The target was a DUF309 domain-containing protein from an unclassified Mesorhizobium, and the sequence used may represent just one domain of it.

Target sequence: MTVAVGEALGSDVFLWGIDLFNHGYYWEAHEAWEPLWQAAKQSAQHRLFFKGLILLAAAGVKIREGKRVAAARHATRAAGLFRQVVRVPGGLFEKALGMTPAALAEHAQAIVAYPVVLREPKPAQPEPVFDFILAPVSESV

The binder was a nanobody, numbered here sequentially along its chain and not by an antibody scheme.

Starting sequence: QVQLVESGGGLVQAGGSLRLSCAASGFTFSFRMMAWYRQAPGKEREWVAAINRSGSLTKYADSVKGRFTISRDNAKNTVYLQMNSLKPEDTAVYYCYVLIKRQYWGQGTQVTVSA

Predicted structure:
Amino acid sequence: MTVAVGEALGSDVFLWGIDLFNHGYYWEAHEAWEPLWQAAKQSAQHRLFFKGLILLAAAGVKIREGKRVAAARHATRAAGLFRQVVRVPGGLFEKALGMTPAALAEHAQAIVAYPVVLREPKPAQPEPVFDFILAPVSESV
Amino acid sequence: QVQLVESGGGLVQAGGSLRLSCAASGFTFSFRMMAWYRQAPGKEREWVAAINRSGSLTKYADSVKGRFTISRDNAKNTVYLQMNSLKPEDTAVYYCYVLIKRQYWGQGTQVTVSA
Repeated sequence: MTVAVGEALGSDVFLWGIDLFNHGYYWEAHEAWEPLWQAAKQSAQHRLFFKGLILLAAAGVKIREGKRVAAARHATRAAGLFRQVVRVPGGLFEKALGMTPAALAEHAQAIVAYPVVLREPKPAQPEPVFDFILAPVSESV
Repeated sequence: QVQLVESGGGLVQAGGSLRLSCAASGFTFSFRMMAWYRQAPGKEREWVAAINRSGSLTKYADSVKGRFTISRDNAKNTVYLQMNSLKPEDTAVYYCYVLIKRQYWGQGTQVTVSA
């Protein structure tokens, strides 16, 4: 069954993924967004968007593991997908991120060129590795 | 202006229970994931539990799973940590935490678990 365009991006599951990503829980964010990606069969734009987020989370996992080449591959692919996300009525994807998908693509590409942090793995301590925050518009202040 | 004020810590014998509270102000509480961290003497601060904005989804560190319960009351702008079956290894300062555009921490509340 199809999910209406705006409902997934306001769901507890989507927003949980946003919070997890911002806090450095990259594997968990990946897991939260995966079902949304699978359920978005009827919308190529939503599938690009969710897959981009999943790959960006995967890049975060690889950065935490000290695997720079794999992180760069995931981040580059994520950037490519975000650049394919076109404007839809209402600025839906921009509102879900607090920035345009194109801007997020630039952040992803910058990670490849200038990694923010190189850290030894700390399995029990999630730490953010990106210098940006995803901030859905409804969360300002 | 963001404020997080923890309370409810204290001294308790192993096997006992404590309930921590964190009163939050200066931001829209119901829009934010909340978390508890702890820091034992000589150790790095470590994550303990997190709860989504509605309270419907939670995640726990393996060391506390099944013993600790995070909850929230969005009408009172308060997040809780119910700690049961306490062990000496749970001795730490416990911190309430929120991430908005940057990290905000409470002052911490001491929990000491004696053998």

The target's site combined a helical surface (D12, V13, L15, W16, D19, L20, N22, H23 and E28) with loop residues, including Y25, K122, Q125, P126 and I133. All structures and outcomes below were computed, not measured, and real binding may differ.

## Trial 1: F31N and L57F

In the starting nanobody, F31 in CDR1 lay against the target's S138, and L57 in CDR2 against W16. With F31N and L57F, the modelled interaction got stronger. N31 only grazed S138 and E139, whereas F57 reached the target's D12 and V13 as well as W16. Wider coverage of the helix may have helped, although the changes were not tested separately. Both were kept.

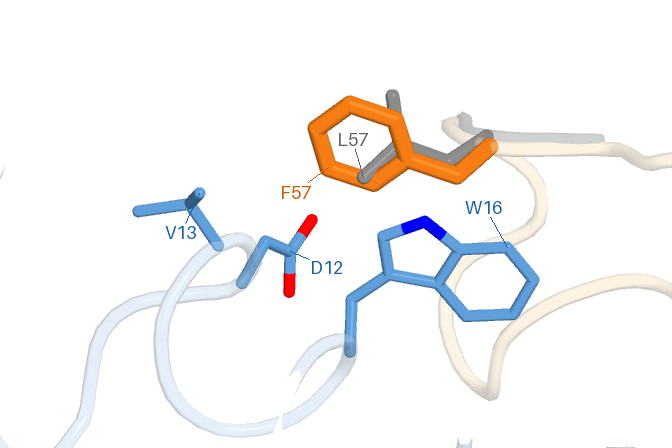
L57F beside target D12, V13 and W16, with the old side chain gray, the new one orange and target residues blue. Throughout, dashed lines are the polar contacts of just the one model drawn; the description keeps to bonds found in a majority of the models.

## Trial 2: R32K and K59D

R32K altered a CDR1 residue that formed a salt bridge with the target's E139. K59D altered a CDR2 residue that touched Y25 and formed a salt bridge with E28. The pair brought a large predicted loss, and no reliable binding pose emerged. Aspartate may have been repelled by E28, but the shorter reach of K32 could also have mattered.

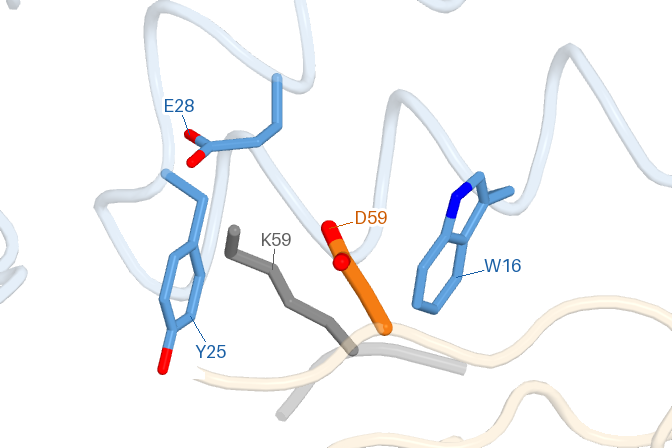
K59D with target W16, Y25 and E28.

## Trial 3: F57P

F57P replaced the ring covering the target's D12, V13 and W16 with proline. This was predicted to be neutral, and F57 was retained. P57 touched only W16, while the binder's N52 took over from S56 in hydrogen bonding to D12. An aromatic ring therefore seemed dispensable here, perhaps because the loop could compensate.

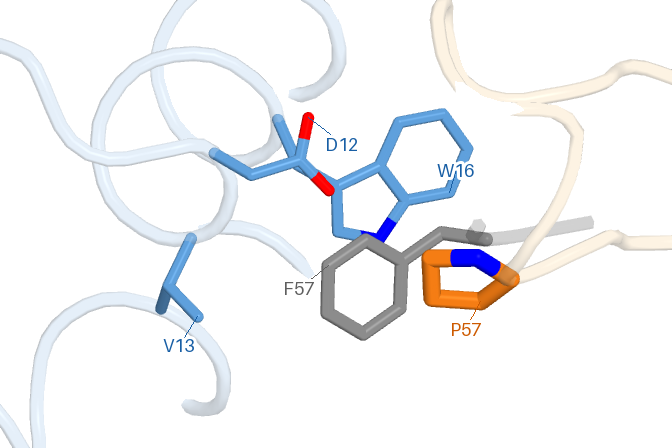
F57P with target D12, V13 and W16.

## Trial 4: R53G

The binder's R53, in CDR2, rested on the target's L15 and formed salt bridges with D19 and E139. R53G was predicted to impair binding and was dropped. Glycine made no lasting contact. Arginine probably suited this spot because its long stem could cover a leucine while its charged tip reached acidic neighbors.

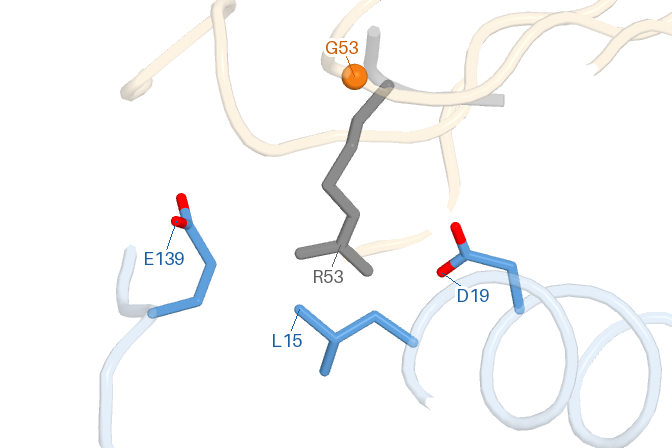
R53G with target L15, D19 and E139.

## Trial 5: M33K and R53H

M33K put a charge on the CDR1 residue nestled against the target's W16, D19 and H23, while R53H shortened the side chain that reached L15, D19 and E139. Together they were predicted to diminish binding greatly, and the complex could not be modelled with confidence. Burying a lysine or losing arginine's salt bridges could each have been responsible.

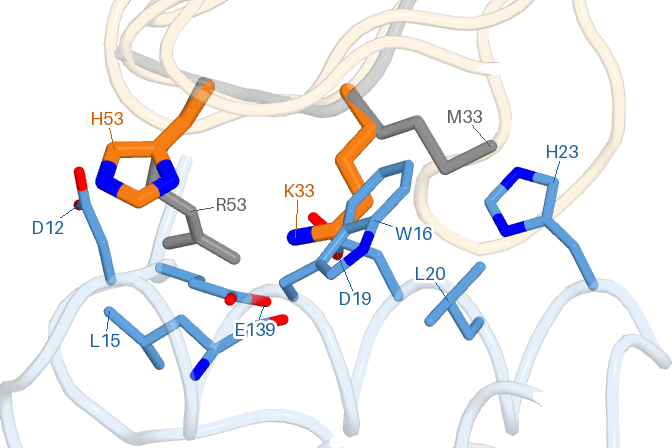
M33K and R53H laid onto the earlier design's pose, with target L15, W16, D19, H23 and E139 among the residues drawn.

## Trial 6: N52S

N52S shortened a CDR2 side chain that sat against the target's W16. The modelled interaction got much stronger, and this variant became the best design so far. S52 still touched W16, so the contacts alone did not explain the gain. A smaller polar residue may have let the loop settle more comfortably against the tryptophan.

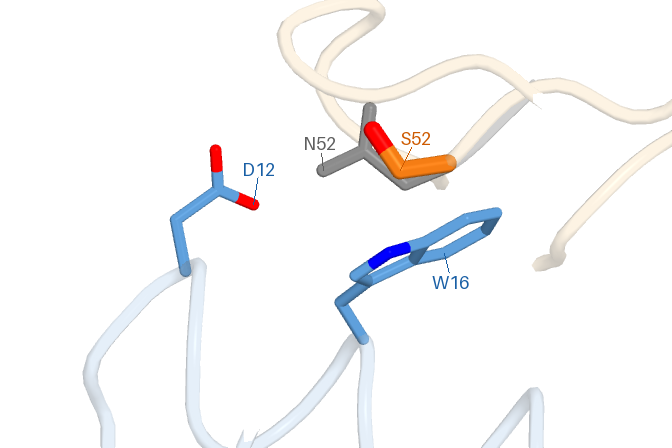
N52S with target D12 and W16.

## Trial 7: M33S and F57I

The binder's M33 now touched the target's W16, D19, H23 and Y25, and F57 covered D12, V13 and W16. Combining M33S with F57I was predicted to be strongly deleterious. S33 hydrogen bonded to D19 but no longer reached H23 or Y25, and I57 lost D12. In the framework, W47 lost its hold on Y25 and E44 its salt bridge with K122. New contacts elsewhere, including a hydrogen bond from S52 to D12, apparently could not make up for this.

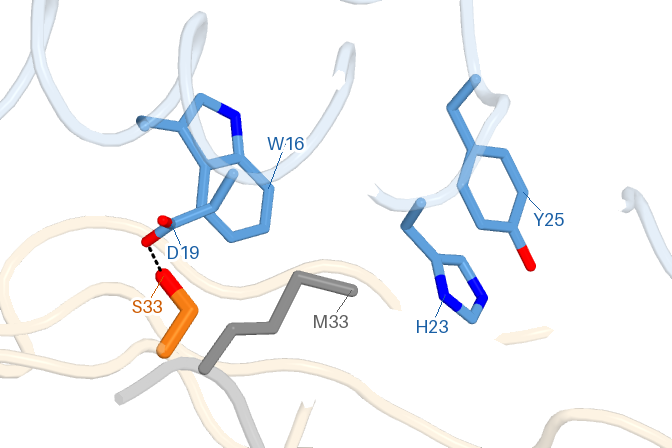
M33S with target W16, D19, H23 and Y25.

## Trial 8: S52V

S52V placed a branched, nonpolar side chain where serine met the target's W16. The result was a large predicted loss, with no dependable pose, so serine stayed. Since asparagine had also fared worse than serine, the space here was probably tight, although the hydroxyl group may have mattered too.

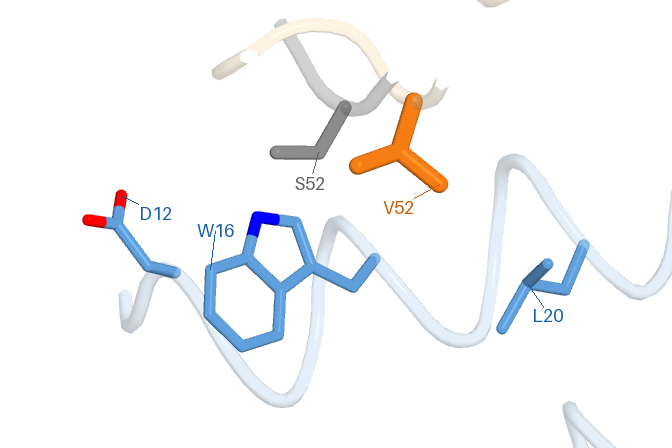
S52V with target D12, W16 and L20.

## Trial 9: I100K

I100, in CDR3, had no persistent contact with the target. I100K left predicted binding essentially unchanged and was not adopted. The lysine merely brushed the target's terminal V141, and the binder's R53 gained packing against D19. Position 100 probably lay too far toward the edge to matter much.

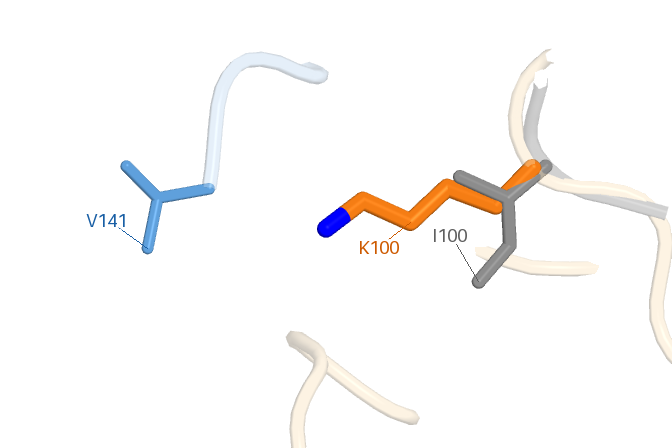
I100K with target V141.

## Trial 10: M34I and Y97L

M34I changed a CDR1 residue with no steady target contact, and Y97L changed a CDR3 residue lying against the target's H23. The pair was predicted to improve binding, and both entered the best design so far. I34 remained out of contact and L97 only skimmed H23, but the binder's L99 now reached the target's I133. Either change may have helped indirectly, by adjusting how the loops sat.

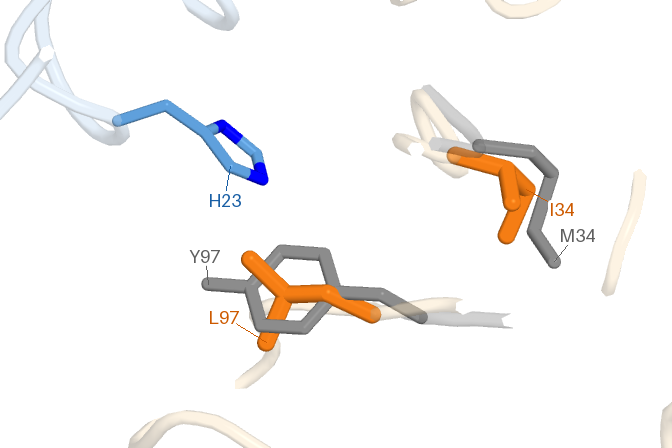
Y97L and M34I with target H23.

## Trial 11: S56G and L97I

S56G removed a CDR2 hydroxyl that hydrogen bonded to the target's D12, and L97I reshaped the side chain skimming H23. The modelled interaction got weaker, and neither was kept. G56 scarcely touched D12, and I97 had no stable contact. The missing hydrogen bond was a plausible cause, though isoleucine may have contributed.

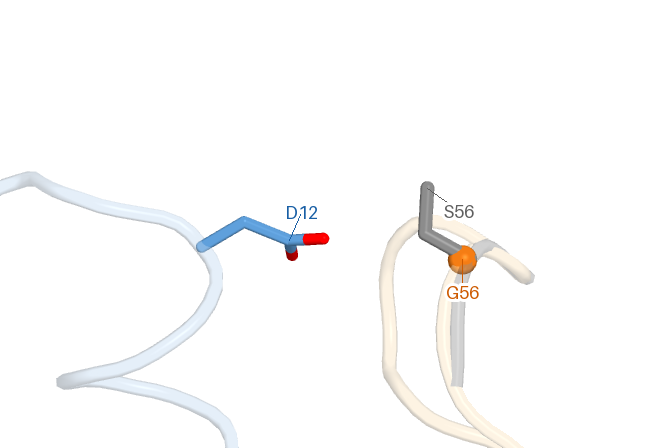
S56G with target D12.

## Trial 12: F57I and R102K

F57I again replaced the ring over the target's D12, V13 and W16, this time alongside R102K at a CDR3 position away from the target. This combination was predicted to diminish binding. I57 kept the same partners and K102 made no contact, so neither offered a direct explanation. Elsewhere, the binder's T28 and Y37 gained hydrogen bonds to S140 and Y25, respectively, but E44 lost K122 and L99 lost I133, suggesting a shift in the fit.

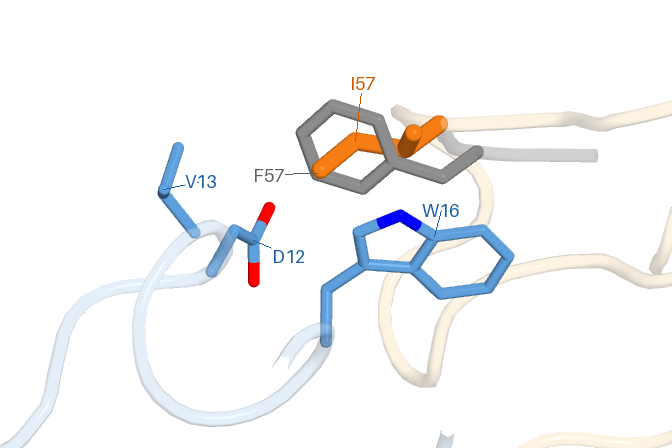
F57I with target D12, V13 and W16.

## Trial 13: N31V and L97V

The binder's N31 and L97 made only glancing contacts, with the target's S138 and H23. N31V with L97V gave a predicted loss and was discarded. V31 grazed E139, and V97 lost touch with the target. As in trial 11, a side chain branched close to the backbone at position 97 accompanied a decline, but neither trial isolated it.

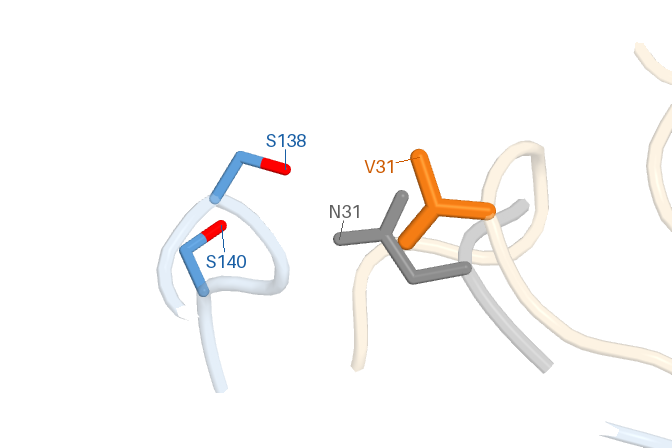
N31V with target S138 and S140.

## Trial 14: K59Q

At this stage the binder's K59 leaned on the target's E28 without a salt bridge. K59Q was predicted to be neutral, and lysine was retained. Q59 touched both E28 and W16. A positive charge thus seemed unnecessary here, which left open the possibility that a negative one had been harmful in trial 2.

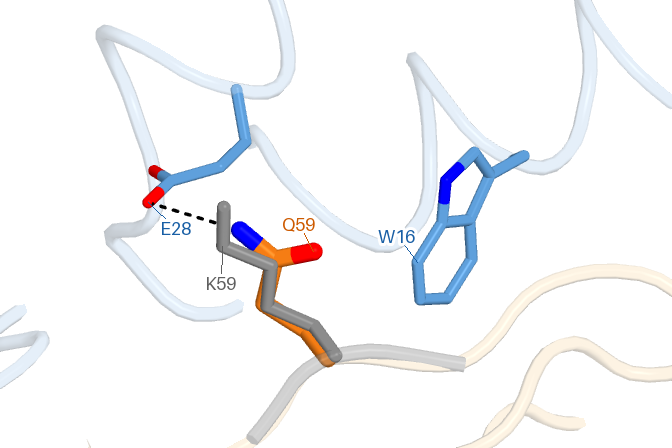
K59Q with target W16 and E28.

## Trial 15: M33D and F57L

M33D put an acid in place of the methionine touching the target's W16, D19, H23 and Y25. F57L restored the original leucine where the ring covered D12, V13 and W16. The pair was predicted to impair binding severely, and no convincing pose was found. Leucine had been compatible with the starting complex, so suspicion fell mainly on an aspartate buried near D19.

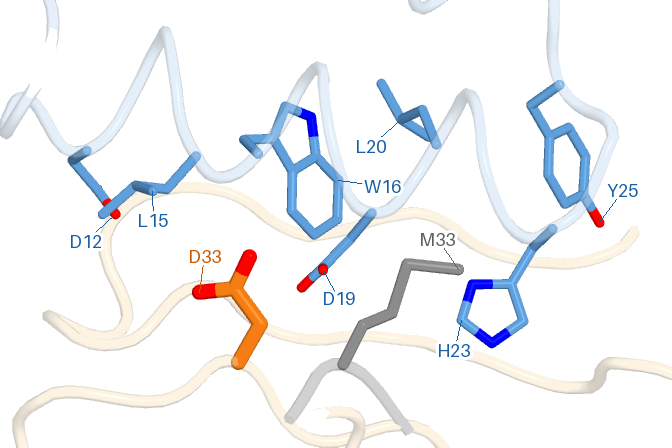
M33D with nearby target residues, including W16, D19, H23 and Y25.

## Trial 16: S56T

S56T added a methyl group to the serine that hydrogen bonded to the target's D12. Predicted binding stayed about the same, and serine was kept. T56 preserved the hydrogen bond, suggesting that the hydroxyl was the useful feature and that there was room beside it.

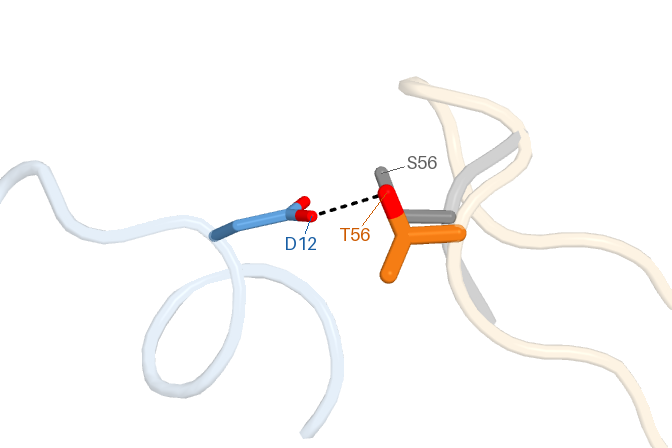
S56T with target D12.

## Trial 17: I51L and R53Y

I51L altered a CDR2 residue that just touched the target's W16, while R53Y replaced the arginine lying on L15 and paired with D19. These changes were predicted to be highly deleterious, leaving the pose uncertain. Tyrosine could not supply the salt bridge, a likely cause given the result with glycine, although I51L could not be excluded.

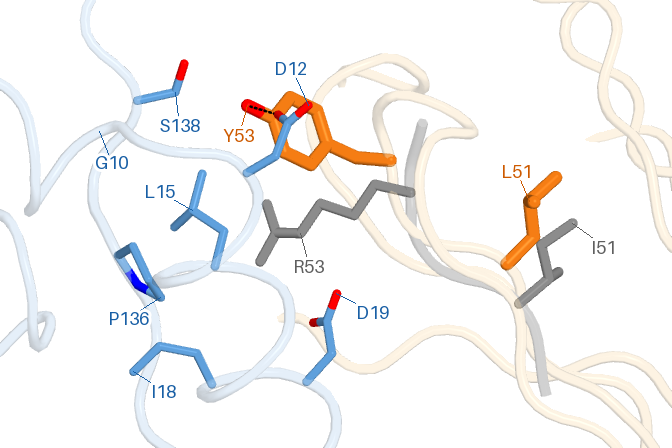
R53Y and I51L with nearby target residues, including D12, L15, I18 and D19.

## Trial 18: L99S

The binder's L99, in CDR3, fitted against the target's N22, H23 and I133. With L99S, the modelled interaction got much weaker. Serine retained only H23. Leucine's nonpolar bulk probably bridged the helix and the loop bearing I133, a span too wide for serine.

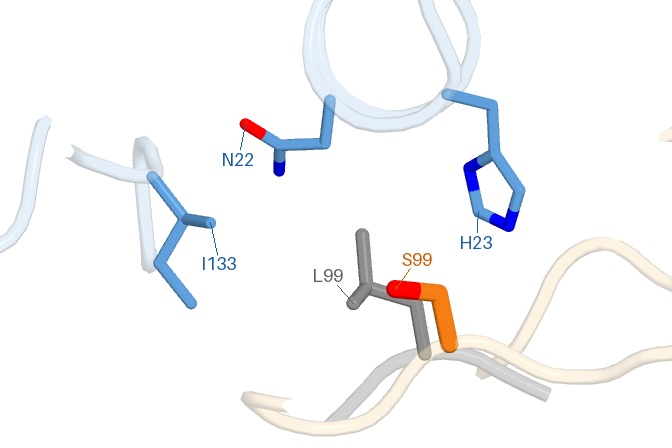
L99S with target N22, H23 and I133.

## The final design

The best design overall came from trial 10. It carried F31N, M34I, N52S, L57F and Y97L, had a confidently modelled interface, and was predicted to bind much more strongly than the starting nanobody.

Final sequence: QVQLVESGGGLVQAGGSLRLSCAASGFTFSNRMIAWYRQAPGKEREWVAAISRSGSFTKYADSVKGRFTISRDNAKNTVYLQMNSLKPEDTAVYYCLVLIKRQYWGQGTQVTVSA

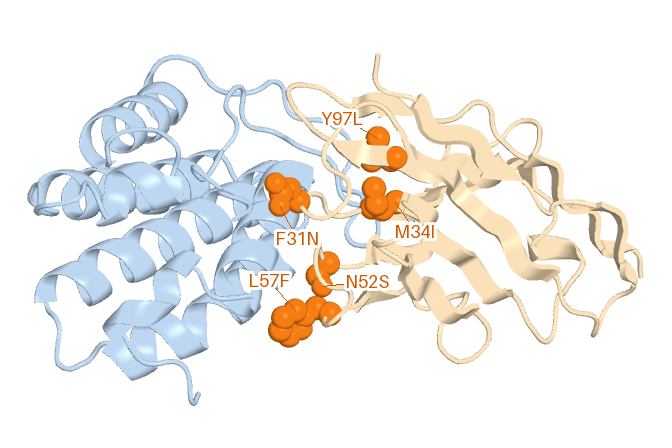
The final complex, with the target pale blue, the binder pale orange and side chains that differ from the start as orange spheres.

## What the target wants from a binder

The predictions favored nonpolar packing on the helical surface, flanked by polar partners for its acids. The binder's M33 lay against the target's W16, D19, H23 and Y25, and L99 joined N22 and H23 to I133. Position 52 did best as a small serine beside W16. F57 covered D12, V13 and W16, though proline was tolerated there.

Around this core, the predictions favored arginine at position 53 for L15 and D19, and hydroxyl groups at 54 and 56 for D12. Lysine or glutamine served at 59 beside E28. In the framework, W47 held the target's Y25, Q125 and P126, while E44 paired with K122, although neither binder residue was varied.

The clearest things to avoid, as predicted from single changes, were valine at 52, glycine at 53 and serine at 99. Paired changes also argued, less directly, against charged or small polar residues at 33, aromatic residues at 53, an acid at 59, isoleucine at 57, and isoleucine or valine at 97.